Mutational analysis of a minibinder against a GNAT family acetyltransferase

A glycine in a surface loop, with no side chain to cover its backbone, marked the binding site studied here. The target was a GNAT family acetyltransferase from Rhodobacterales, and the binder was a helical minibinder of 80 residues. All structures and binding outcomes were computational estimates, and none was measured.

Target sequence: MIPSLTTDRLHLVPPSLAHLPAERAFFASERSSFVGGPAPRHKAWRVIALHLGHWQILGFGMWAAIERDTGTPVGLVGLWGPEPWPMPELAYHLYEGAEGCGYATEAGRAVLNFARDRLGMTELASMIDPANAASQSVARRLGAQNTGTEFRADPEGKPVEIWRHDLTGERP

Starting binder sequence: MNEDIIYILGALKFKLDKEQRKKFRDVQREFYKEVQKLGVDDLTKEELLEVFEEIVDNSGVDSELAELLKEAMKEILKER

Backbone model:
């Protein structure tokens, strides 16, 4: 059973086919370039199924983020650690119109707290393309440090940089 | 039960351009609020469309946008 989380402005809920239209629009757009898009129309359904499978296999995964007062889908956010990831990462993508509102940071903080408090994790990564300034800014706001270490999920793909979230340093 | 409304709102949002989305945001907030009050499981597709159309008509959006929103909603409800 996938737990739900609540923040000041967001519900983080299990992904489902309710989120298919927003995922479909996202993967049709250039906004998806850092996560393997743009992609054909059928990609979004497979991504939702993949995230549900990830939850089943690992006991953690991505949530769909929804604005509490409007029901607006704002993106996916959560924990992502398929092979060959060296450790789970805090990952997200926001839909058009949701950027620049602090949602990735707000949701990301809730996910970090869940990882620390419910999963007992002491660290997480974020795998960030050096060209992705927005994701770097979110990582900095969440207190992550760029390790300078590269990672390649695909041997023929571009490397990303590993940023490290230290979950031990935020305990009161 | 909110899953149907979340699907519909996502589908509507991505039929609109950036300027239309700005004008739609207050309509969307009022629609979501009203559907939550009425109980989404208690509404037929026709009733849902009627609620949406009333809110659009009372929102002050121009007639071109109002027609677009209503047609998009009809298309989405056929899909569901």
């Amino acid at each position: 059973m996938i737990p739900s989380l609540t923040t000041d402005r967001l519900h983080l809920v299990p992904p489902s086919l309710a989120h298919l239209p927003a995922e479909r629009a996202f993967f049709a757009s250039e906004r998806s370039s850092f996560v393997g898009g743009p992609a054909p129309r059928h990609k979004a359904w497979r991504v939702i199924a993949l995230h549900l499978g990830h939850w089943q296999i690992l006991g953690f995964g991505m949530w769909a983020a929804i604005e509490r007062d409007t029901g607006t889908p704002v993106g996916l956010v959560g924990l992502w650690g398929p092979e060959p990831w060296p450790m789970p990462e805090l990952a997200y993508h926001l839909y058009e119109g949701a950027e620049g509102c602090g949602y990735a940071t707000e949701a990301g903080r809730a996910v970090l707290n869940f990882a620390r408090d419910r999963l007992g994790m002491t660290e997480l990564a974020s795998m960030i393309d050096p060209a992705n300034a927005a994701s770097q800014s979110v990582a900095r706001r969440l207190g992550a440090q760029n390790t300078g270490t590269e990672f390649r999920a695909d041997p023929e793909g571009k490397p990303v940089e590993i940023w490290r979230h230290d979950l031990t340093g935020e305990r009161p | 039960m909110n899953e149907d409304i979340i699907y519909i709102l996502g589908a509507l949002k991505f039929k609109l351009d950036k300027e239309q989305r700005k004008k739609f945001r207050d309509v969307q907030r009022e629609f979501y609020k009203e559907v939550q009050k009425l109980g989404v499981d208690d509404l037929t597709k026709e009733e849902l469309l009627e609620v949406f159309e009333e809110i659009v008509d009372n929102s002050g959006v121009d007639s071109e946008l109002a027609e677009l929103l209503k047609e998009a909603m009809k298309e989405i409800l056929k899909e569901r």

In the starting model, binder helix 1 lay across a helical patch of the target formed by A18, P21, A22 and A25, and reached the loop glycine, G71. Binder helix 2 followed that loop, with R25 and R29 forming salt bridges to target E67 and D69, while R21 paired with target E96 in a second loop. Each trial introduced one mutation into the reference, meaning the best design so far.

In trial 1, the I8Q change was predicted to hurt binding. I8, in binder helix 1, had no stable contact with the target, yet the glutamine variant could not be placed on it reliably. Lost contacts did not explain this, although a polar amide may have disturbed hydrophobic packing within the binder. The starting design remained the reference.

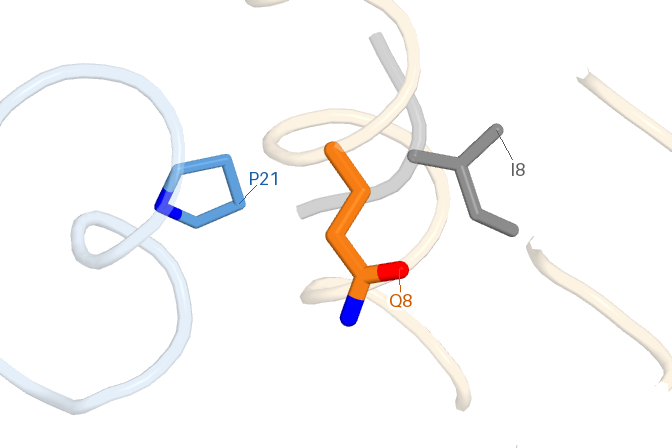
I8Q overlaid on the reference pose near target P21, with the old side chain in gray, the new one in orange and the target in blue. Throughout, dashed lines are the polar contacts of just the one model drawn; a bond that most other predictions lack is treated as absent in the text.

Trial 2 tested Q28M, which lowered affinity for the target in silico. From binder helix 2, Q28 had formed hydrogen bonds to target T72 and the backbone of T70, whereas the variant had no dependable binding mode. Methionine has a similar reach but lacks the amide, which this polar loop probably required. Q28 was retained.

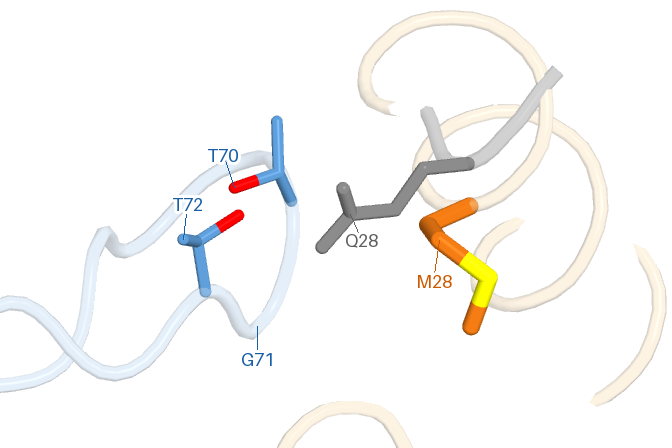
Q28M superimposed on the reference pose, with target T70, G71 and T72.

Predicted binding after L9Y, in trial 3, was reduced. L9 in binder helix 1 had rested against target G71, and with tyrosine the arrangement of the complex became uncertain. The larger, more rigid ring may have been hard to accommodate beside the loop, and the mutation was discarded.

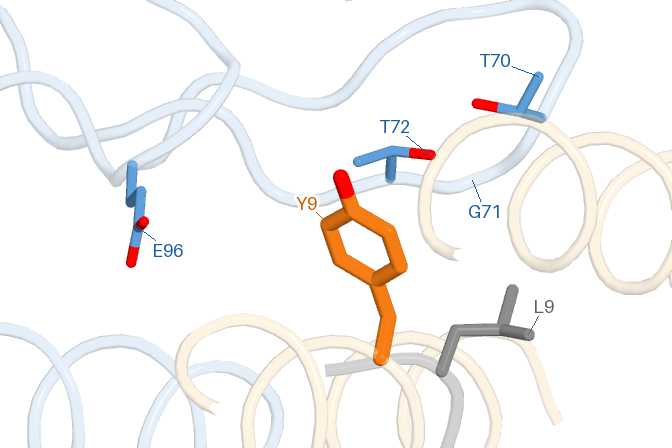
L9Y laid onto the reference pose, with target T70, G71, T72 and E96.

The Y7I substitution of trial 4 reduced the computed affinity. Y7, also in binder helix 1, had covered target A18 and P21, but the variant gave no reliable complex. Aromatic rings often stack well against proline, and the shorter, branched isoleucine presumably could not supply that flat surface. Tyrosine was kept.

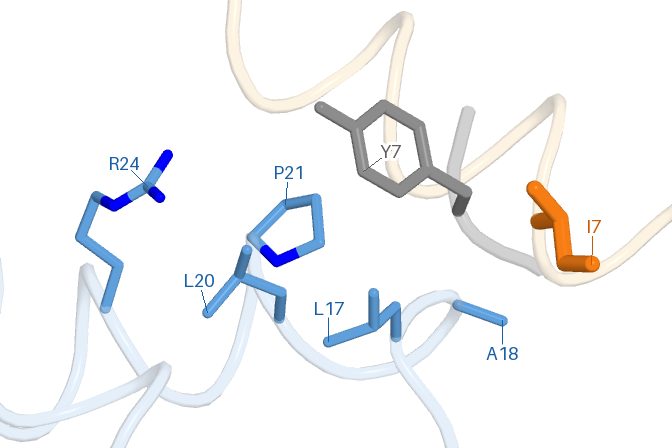
Y7I beside target L17, A18, L20, P21 and R24.

When R29H was introduced in trial 5, binding was predicted to weaken. R29 in binder helix 2 had combined its salt bridge to target D69 with a contact to T70, while the histidine variant had no well-defined placement. Being shorter and mostly uncharged at neutral pH, histidine was probably a poor partner for the aspartate. The reference was unchanged.

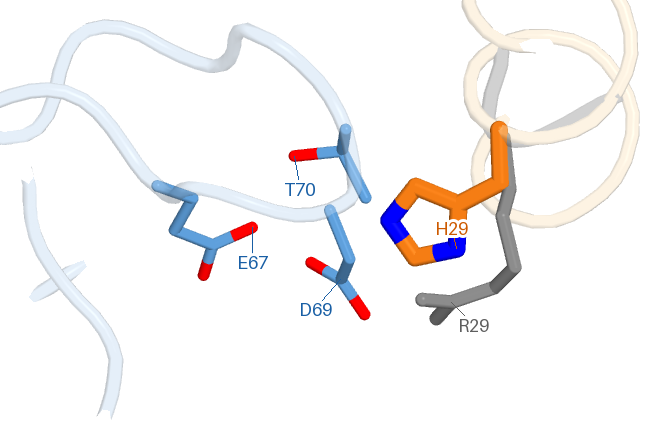
R29H overlaid on the reference pose, with target E67, D69 and T70.

For the A11S variant of trial 6, the predicted strength of binding grew substantially. A11 in binder helix 1 had sat against target P21, which serine only grazed. Elsewhere, binder I6 gained a contact with target P73, and binder L9 lost its contact with G71. These small differences did not readily explain so large a gain, though the slightly bigger side chain may have adjusted how the helix was seated. A11S was carried forward in the new reference.

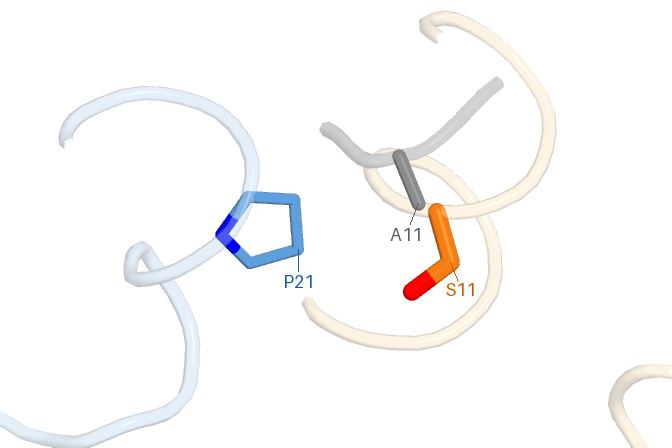
A11S next to target P21.

In trial 7, the K15Q change was predicted to hurt binding severely and was rejected. K15 in binder helix 1 had no persistent partner on the target, but the variant could not be positioned with confidence. The contacts offered no explanation. Removing a positive charge may have affected either the binder's own stability or its long-range attraction to the acidic site.

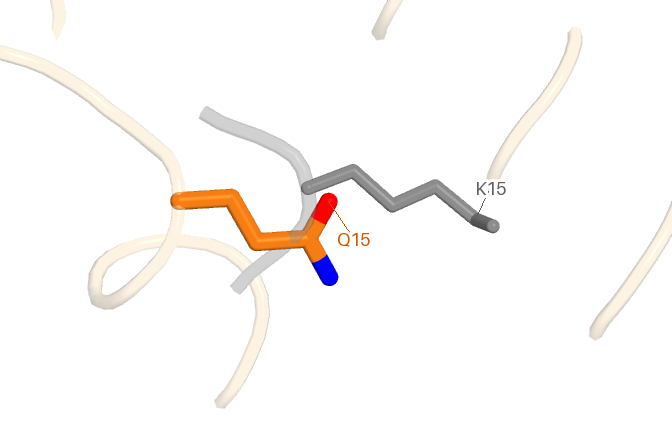
K15Q, with no target residue near enough to be drawn.

Trial 8 examined R29N, which sharply lowered affinity in silico. The arginine had engaged target D69 and T70 from binder helix 2, and no convincing complex emerged with asparagine. Together with the histidine result, this suggested that polarity alone was insufficient and that length and positive charge mattered. R29 stayed.

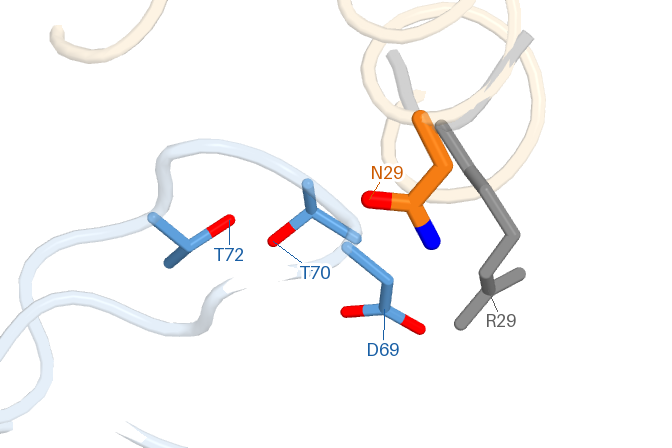
R29N superimposed on the reference pose, with target D69, T70 and T72.

Modelled binding after L9Y, repeated in trial 9 with S11 present, was greatly reduced. In this reference, binder L9 only brushed target T70, yet tyrosine again left the binding mode unresolved. With so little direct contact to lose, the likelier cause was the bulk of the ring or altered packing within the binder. Leucine was again kept.

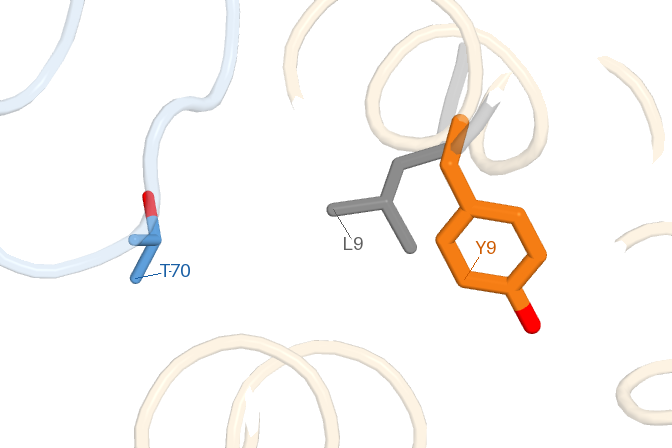
L9Y beside target T70.

The K18M substitution of trial 10 reduced predicted affinity. K18 in binder helix 2 had made no lasting contact, whereas methionine lay against target E96. The added contact thus brought no net benefit, perhaps because a nonpolar side chain was a poorer neighbour for a carboxylate than even a distant lysine. The mutation was not adopted.

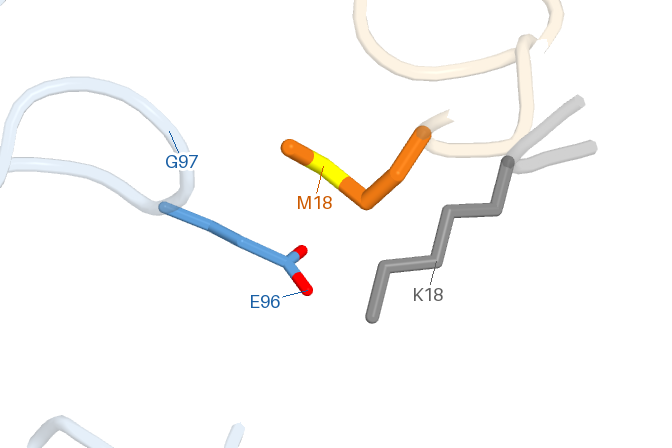
K18M with target E96 and G97.

When G10V was introduced in trial 11, binding was predicted to weaken markedly. G10 in binder helix 1 had been in light contact with target P21, and the valine variant found no reliable placement. Glycine allows a helix to approach another surface closely, so a branched side chain probably crowded the proline. G10 was retained.

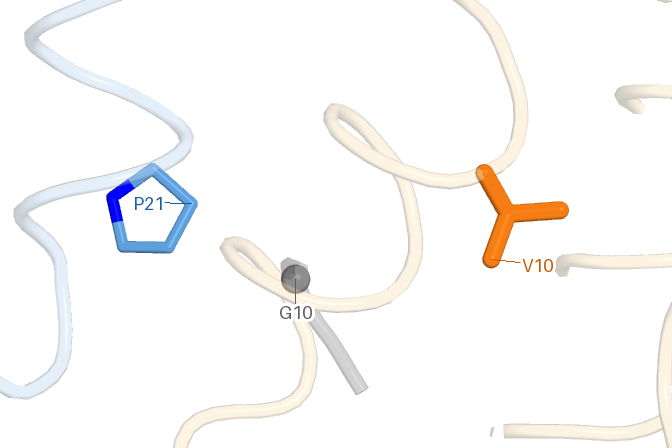
G10V laid onto the reference pose near target P21.

For the E3T variant of trial 12, the computed strength of binding shrank. E3, near the start of binder helix 1, had leaned on target A18, but threonine held no steady contact and the binder shifted. Binder D4 now met A18, Y7 left target P21 and gained H19 and I66, and I6 lost target A18 and P73. The longer glutamate may have helped hold the helix in register, and it was kept.

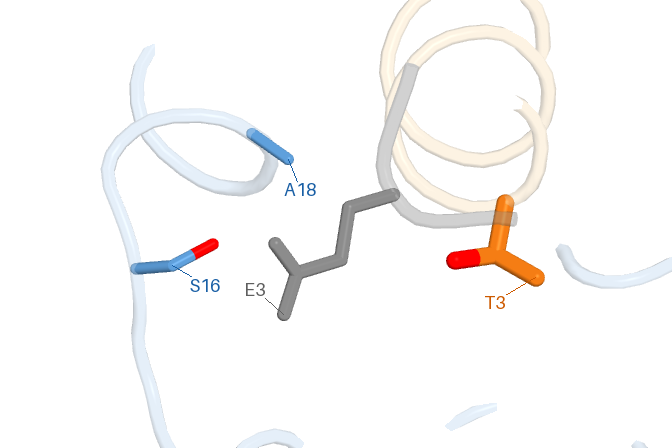
E3T with target S16 and A18.

In trial 13, the Y32Q change was predicted to hurt binding greatly. Y32 in binder helix 2 had spread across target D69, T70 and G71, whereas glutamine made only a hydrogen bond to the D69 backbone. The binder again shifted, its D4 gaining target A18 and its Y7 gaining H19 and I66, while its E3 and I6 left A18 and I6 also left P73. The hydrogen bond apparently could not replace a broad ring lying over the loop, so Y32 remained.

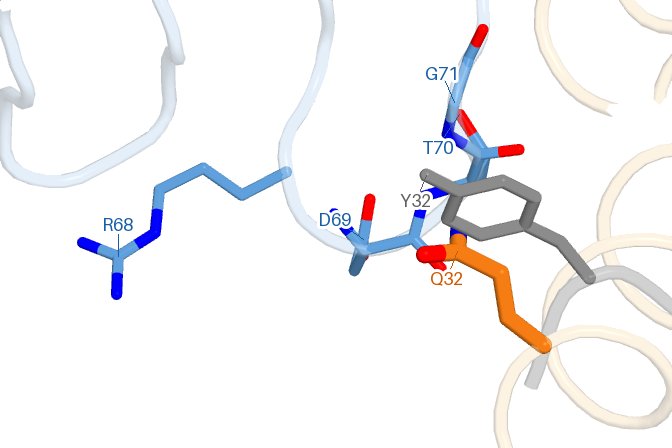
Y32Q with target R68, D69, T70 and G71.

Trial 14 tested S11V, which left affinity about the same in silico. At this position in binder helix 1, valine skimmed target P21 just as serine had. Because valine has no hydroxyl, the earlier advantage of serine over alanine was unlikely to depend on a hydrogen bond, and a modest increase in size fitted both results better. The reference kept S11.

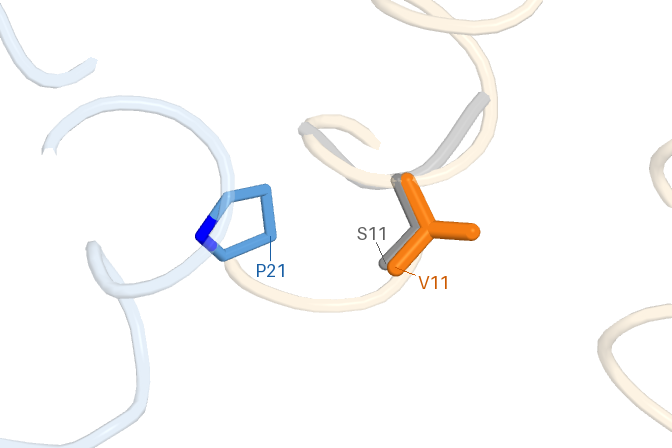
S11V next to target P21.

Predicted binding after D4E, in trial 15, was improved. Neither aspartate nor glutamate at this position in binder helix 1 contacted the target consistently, so the contacts did not account for the gain. Glutamate preserves the charge and generally suits helices better, and it may have steadied this end of the binder. D4E joined A11S in the reference.

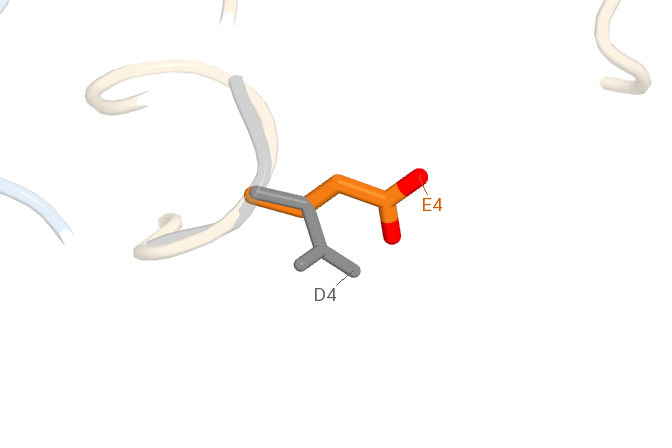
D4E, with no target residue close enough to be shown.

The I8Q substitution, revisited in trial 16, strongly reduced computed affinity. As before, binder I8 had no stable target contact and the variant could not be placed reliably. A loss in two backgrounds supported the inference that this hydrophobic residue served the binder's own structure. I8 was retained.

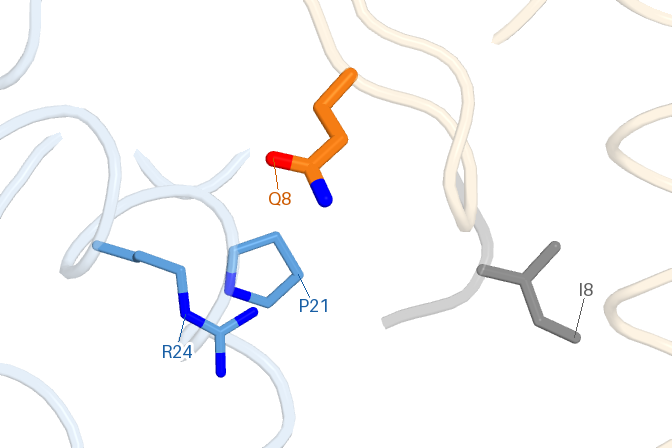
I8Q overlaid on the reference pose, with target P21 and R24.

When K13I was introduced in trial 17, binding was predicted to improve. In the reference, K13 of binder helix 1 had only marginal contact with target T72 and E96, whereas isoleucine settled against T72, plausibly suiting the threonine methyl group. Binder E3 also gained a hydrogen bond to target S16, L9 regained target G71, and S11 closed on target P21. The contacts of binder I6 with P73 and binder F14 with P21 were lost, so the benefit may have involved small adjustments along the helix. K13I was carried forward.

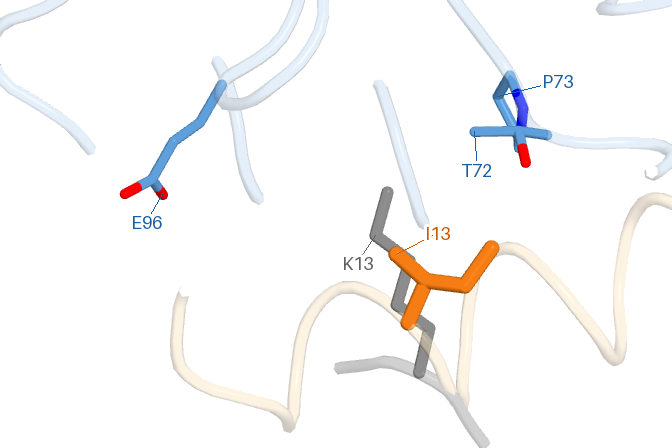
K13I with target T72, P73 and E96.

The best design overall therefore combined D4E, A11S and K13I. It was predicted to bind far better than the starting design, and its interface was modelled with confidence.

Final binder sequence: MNEEIIYILGSLIFKLDKEQRKKFRDVQREFYKEVQKLGVDDLTKEELLEVFEEIVDNSGVDSELAELLKEAMKEILKER

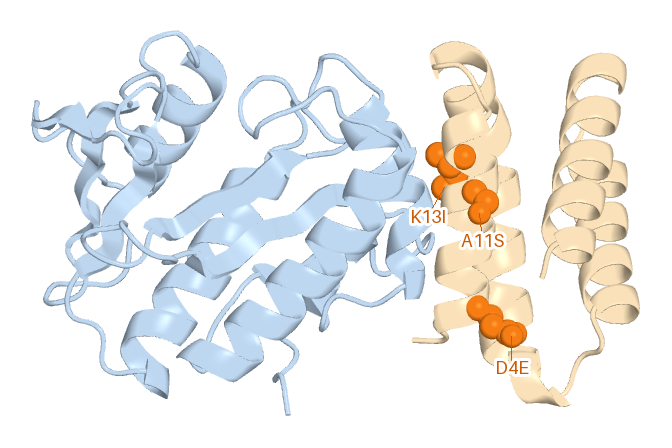
The final complex, with the target in pale blue, the binder in pale orange and the side chains introduced by D4E, A11S and K13I as orange spheres.

Taken together, the predictions favored a binder with a close-fitting, largely nonpolar face on helix 1. They preferred aromatic Y7 over target A18 and P21, glycine at position 10, serine or valine rather than alanine at 11, leucine at 9, and isoleucine at 13 against target T72. Glutamate was preferred at position 3, beside target S16 and A18. The final model also placed binder M1 against target H11, V13 and I66, binder I6 against A18, I66 and G71, and binder F14 against A22, A25 and Y95, although these positions were never varied.

On helix 2, the predictions favored side chains matched to the target's acidic, threonine-bearing loop: an amide at position 28 for T70 and T72, arginine at 29 for D69, and an aromatic ring at 32 over D69 to G71. Binder R21 and R25, also untested, supplied salt bridges to target E96 and E67. Away from direct contact, the preferred residues were E4, I8, K15 and K18. The changes to avoid, by these predictions, were added bulk at positions 9 and 10, removal of either interface tyrosine or the Q28 amide, shorter side chains at 3 and 29, a polar residue at 8, and loss of positive charge at 15 or 18.